# Nanobody swaps against a DUF5689 domain-containing protein

The target was the DUF5689 domain-containing protein from Cesiribacter andamanensis.

Target sequence: MRLLYILLLFVGLACEENAMELPPLQATGQLQPLEASYFMYGTHVLNGENGELLYALQSTSLNLDTYIGKSVRISGTRISGYPVEGGPVYLEVTQVEMLNR

Starting nanobody, numbered sequentially along the chain: EVQLVESGGGLVRAGGSLRLSCAASLRTSDLVIRFMGWFRQDPGKEREFVAAISMSSGSTSYPDSVKGRFTISKDNARNAVYLQMNNLKPEDTAVYYCAVQVLVRSTGGVHLYWGQGTQVTVSS

Every structure and binding outcome here was predicted, with no measurement behind it.

## 1. Q101->N

The binder's Q101, in CDR3, hydrogen-bonded to the backbone of target M40 and G42 and rested against M40. With Q101->N applied, binding was predicted to weaken. The mutant could not be placed reliably on the target. Asparagine keeps the amide but is one carbon shorter, so it may have fallen short of that backbone.

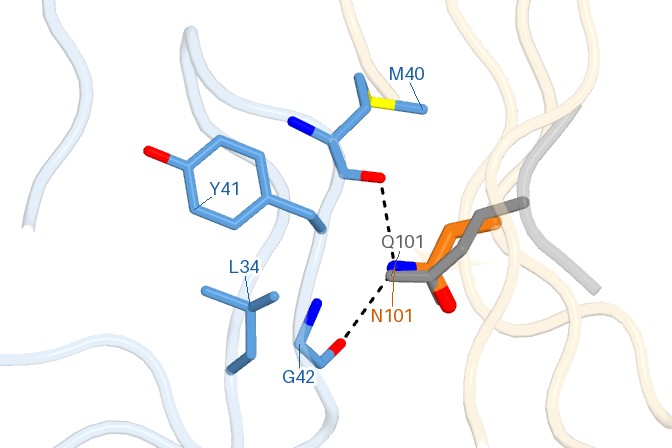
Q101->N beside target M40, Y41 and G42, with the old side chain gray, the new one orange and target residues blue. Dashes in these pictures mark polar contacts in a single prediction; the text goes by what most predictions agree on, which may be fewer bonds.

## 2. Q101->I, G109->Y

This mutant replaced the same glutamine along with CDR3's G109, which grazed target Q58 and T60. Its predicted affinity was reduced, and its pose was uncertain. Isoleucine cannot make side-chain hydrogen bonds and tyrosine needs far more room than glycine, so either swap could have been responsible.

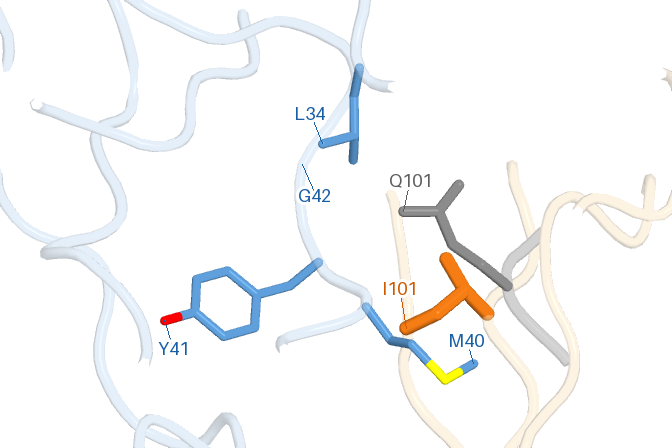
Q101->I with target L34, M40, Y41 and G42.

## 3. G37->T

G37, in CDR1, just reached target M40. The G37->T mutant was expected to bind less avidly than the running best. No dependable model of the complex emerged, though a branched side chain may have been awkward so close to the methionine.

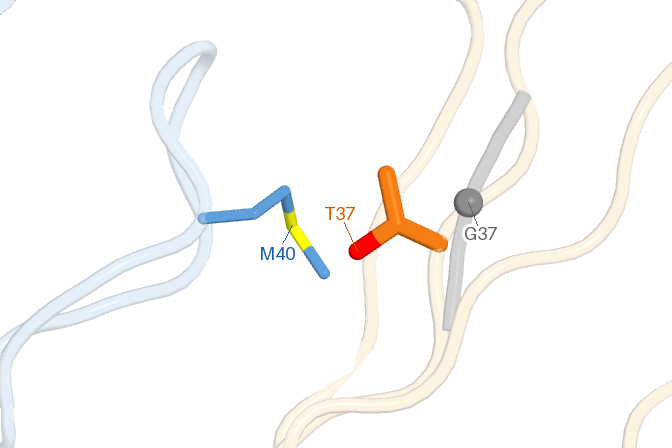
G37->T next to target M40.

## 4. A52->R, A99->N, Q101->M

CDR2's A52 brushed target A36, S37 and M40, while CDR3's A99 and Q101 both lay against that methionine. Together, the swaps were predicted to loosen binding. With no trustworthy pose, I could only suspect that arginine was hard to accommodate, or that changing so many neighbours of M40 spoiled its fit.

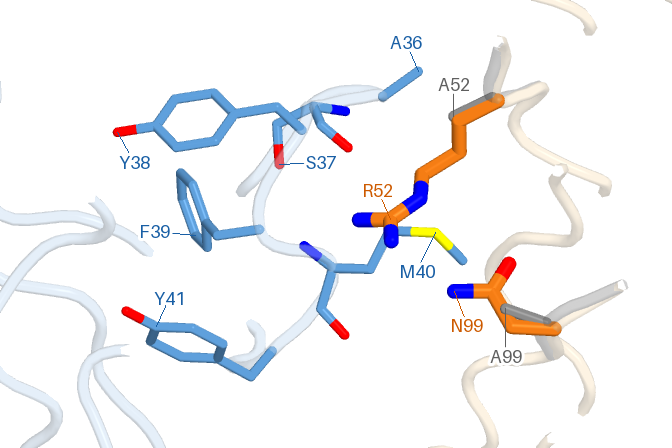
A52->R and A99->N, laid onto the earlier design's pose, with target A36 through Y41.

## 5. F35->H, S54->N

F35 in CDR1 lay across target L34, E35 and A36, and S54 in CDR2 skimmed target A36. Computed affinity for this pair was lower, and the binding geometry was unresolved. Polar histidine may have suited the leucine and alanine poorly, but its effect could not be separated from the asparagine's.

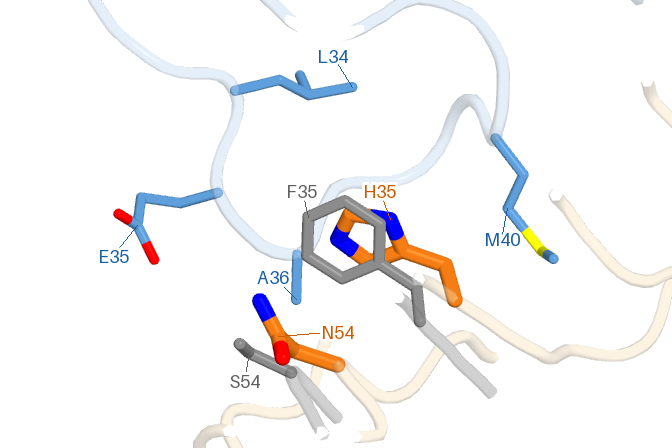
F35->H and S54->N near target L34, E35 and A36.

## 6. A52->H, Q101->W

Aromatic rings replaced binder A52, at the edge of target A36, S37 and M40, and binder Q101, the backbone partner of target M40 and G42. This mutant was predicted to hold less tightly than the running best, still the starting nanobody. It found no convincing placement, and crowding around M40 was one plausible cause.

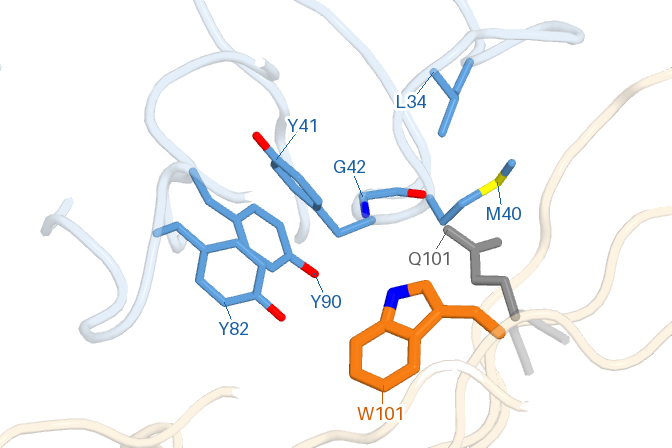
Q101->W among target M40, G42, Y82 and Y90.

## 7. F35->L, A52->S

Binder F35 had covered target L34, E35 and A36, while binder A52 had only light contact with target A36, S37 and M40. With both swaps applied, binding was predicted to strengthen greatly, and this became the running best.

Binder L35 nestled against target L34 and M40, and binder S52 hydrogen-bonded to the backbone of target S37. Elsewhere in CDR2, S57 gained a hydrogen bond to target E35, S59 gained one to the backbone of target A36, and S61 met target S37. Perhaps the smaller hydrophobe and the new hydroxyl let CDR2 settle along this loop, though neither swap was tested alone.

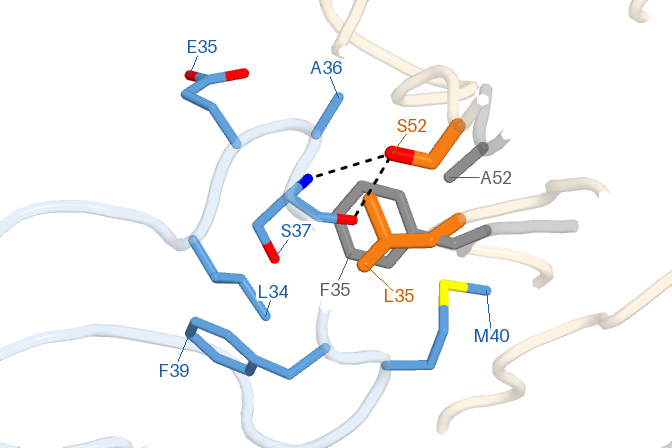
F35->L and A52->S with target L34, S37 and M40.

## 8. S52->H, S61->G

In CDR2, S52 held the backbone of target S37, and S61 leaned on target A36 and S37. Predicted affinity for this mutant fell sharply, leaving no credible pose. Losing both serines probably undermined CDR2's hold, and the rigid histidine may also have fitted badly.

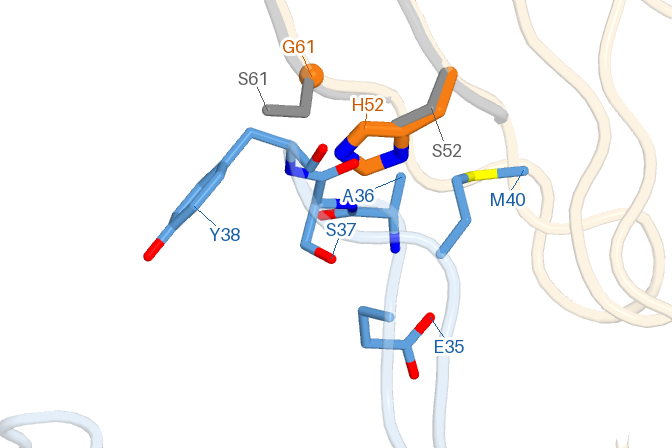
S52->H and S61->G, laid onto the earlier design's pose, with target A36, S37 and Y38.

## 9. M36->V

CDR1's M36 made only glancing contact with target M40. The M36->V mutant was expected to bind more avidly than the running best, and it was carried forward. Valine touched M40 just as lightly, and binder Q101 stopped packing against that residue, so the contacts did not explain the gain.

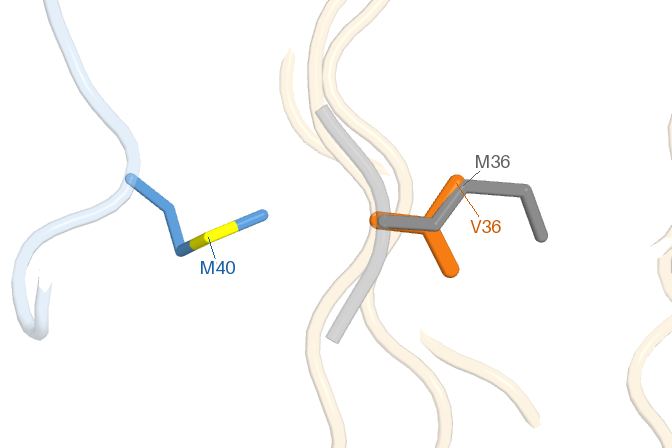
M36->V beside target M40.

## 10. G37->T

Binder G37, still just within reach of target M40, was swapped again, now alongside binder L35, V36 and S52. In this setting, G37->T was predicted to weaken binding. The threonine pressed against M40 and binder S52 gained packing with target A36 and S37, but binder L35 lost target L34. Filling the space beside M40 may have shifted CDR1 unfavorably.

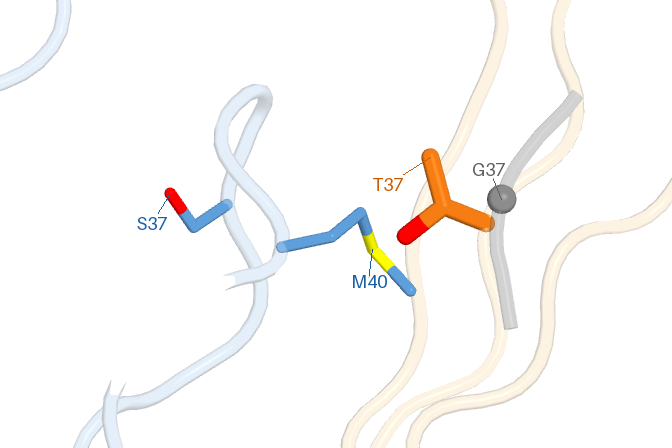
G37->T with target S37 and M40.

## 11. S52->L, S61->N, G108->S

Binder S52 bonded to the backbone of target S37, binder S61 rested on target A36 and S37, and CDR3's G108 grazed target S59 and T60. Modelled affinity was essentially unaltered, so the running best stayed.

Binder L52 packed against target A36, S37 and M40, while binder N61 made little contact. Binder S108 hydrogen-bonded to the backbone of target S59, L62 and L64, and binder R34 gained bonds to the target backbone too. Losses included the bond from binder S57 to target E35, so gains and losses may have cancelled.

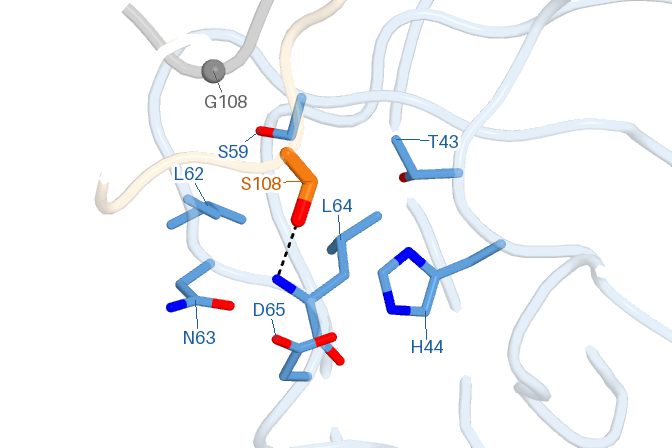
G108->S near target S59, L62 and L64.

## 12. S57->Y, S61->H, Q101->M

Binder S57 bonded to target E35, binder S61 contacted target A36 and S37, and binder Q101 held the backbone of target M40 and G42. The mutant was predicted to bind about as well as the running best and was not kept.

The tyrosine reached target P33, the histidine spanned target A36 to Y38, and the methionine lay along target M40 to G42. Broader packing apparently made up for the missing hydrogen bonds, so glutamine was replaceable in this company.

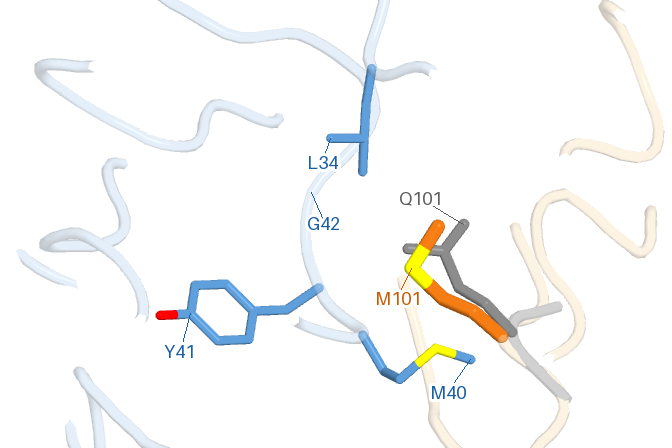
Q101->M with target M40, Y41 and G42.

## 13. G37->R, S52->I, I53->W

Binder G37 sat lightly by target M40, binder S52 bonded to the backbone of target S37, and CDR2's I53 brushed target A36. With these swaps, binding was predicted to weaken severely, and the nanobody could not be positioned with confidence. Every side chain grew, which suggested crowding without identifying a culprit.

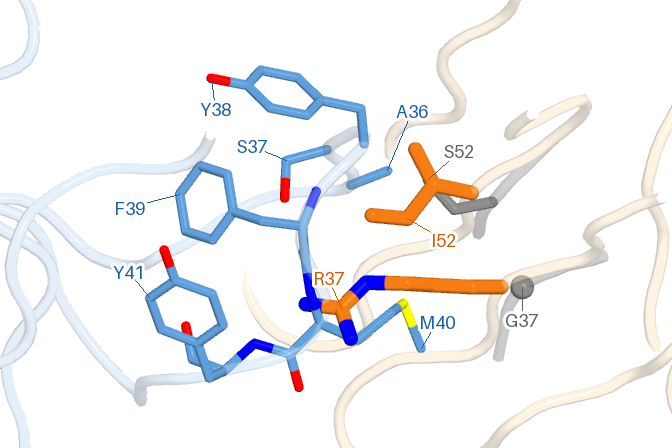
G37->R and S52->I, laid onto the earlier design's pose, with target A36 through Y41.

## 14. S59->T

CDR2's S59 lay against target E35 and hydrogen-bonded both to it and to the backbone of target A36. Computed affinity for S59->T was about the same, and the serine stayed. Threonine scarcely reached either partner, but binder S54 picked up E35 and binder R34 bonded to the backbone of target L34 and G42, plausibly compensating.

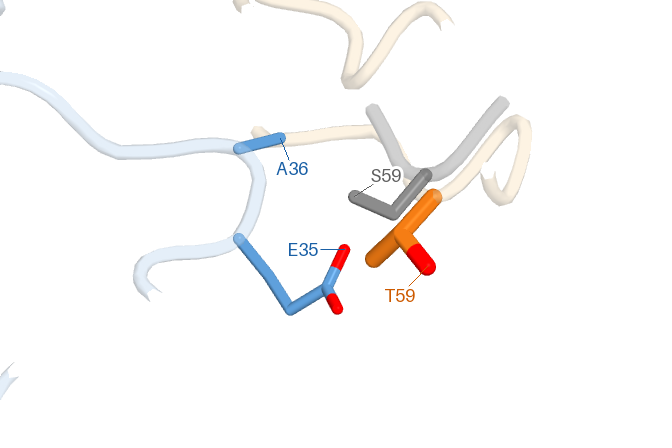
S59->T beside target E35 and A36.

## 15. L35->F, S52->A

This mutant restored two starting residues, replacing binder L35, against target L34 and M40, and binder S52, on the backbone of target S37. It was expected to bind far less avidly than the running best.

Phenylalanine touched more of the target, but alanine could not keep the hydrogen bond, and binder S57 and S59 lost theirs to target E35 and A36, respectively. CDR2's polar network seemed to matter more than the extra aromatic contact.

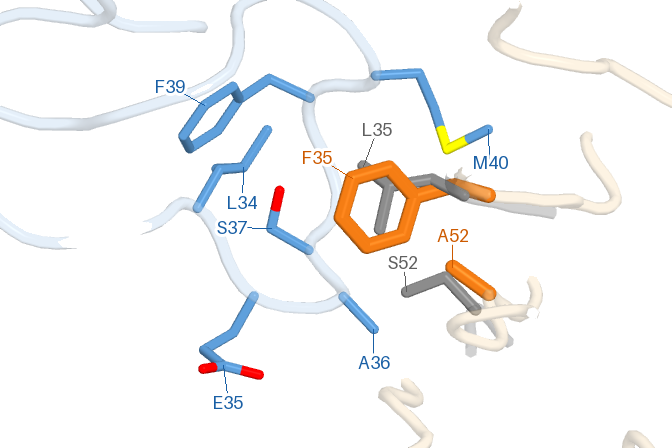
L35->F and S52->A with target L34, E35, A36, S37 and M40.

## 16. S59->H, A99->E, G109->P

Binder S59 bonded to target E35 and A36, while in CDR3, A99 and G109 only skimmed target M40 and T60, respectively. With all three swaps applied, binding was predicted to strengthen, giving a new running best.

The histidine lay on target E35 and A36, the glutamate on target M40 and the proline on target T60. Binder R34 and S54 gained hydrogen bonds to target L34 and E35, respectively, and framework F39 met target E85. Closer packing, and perhaps a stiffer CDR3, may have outweighed placing the glutamate near the like charge of E85. No single swap could be credited.

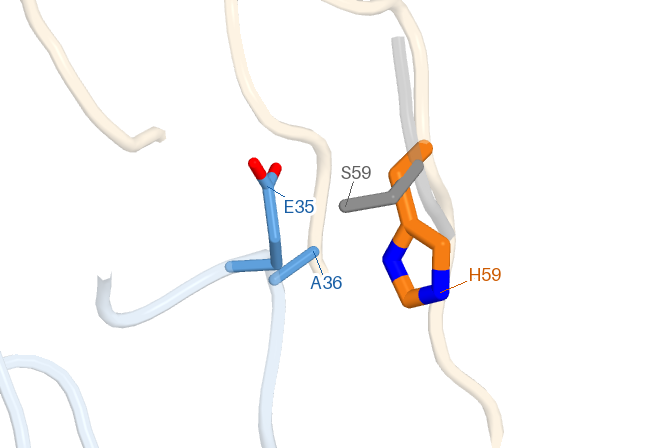
S59->H with target E35 and A36.

## The best design and what the target favors

The best design came from mutant 16 and carried F35->L, M36->V, A52->S, S59->H, A99->E and G109->P. It was predicted to bind far better than the start, with a confidently modelled interface.

Final sequence: EVQLVESGGGLVRAGGSLRLSCAASLRTSDLVIRLVGWFRQDPGKEREFVASISMSSGHTSYPDSVKGRFTISKDNARNAVYLQMNNLKPEDTAVYYCEVQVLVRSTGPVHLYWGQGTQVTVSS

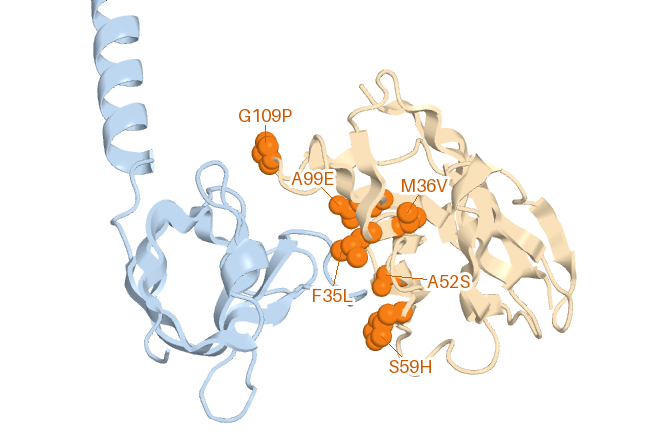
The final complex, with the target pale blue, the binder pale orange and side chains that differ from the start as orange spheres.

The predictions favor a binder that surrounds target M40 and hydrogen-bonds to the loop carrying it. Binder L35, F39, E99 and L112 supplied the packing around the methionine, while framework F49 covered target S37 and Y38. Small hydroxyl side chains at binder positions 52, 54 and 57 suited target E35 and the nearby backbone. Binder R34, Q101 and V110 added further bonds to the target backbone.

The strongest preference in the binder was for L35 paired with S52, with further predicted gains from V36 and from H59, E99 and P109 as a group. The predictions favor keeping G37, and avoiding asparagine at 101 and combinations that put arginine or histidine at 52. Leucine at 52 and methionine at 101 were tolerated in mutants that gained contacts elsewhere, but neither mutant improved predicted binding.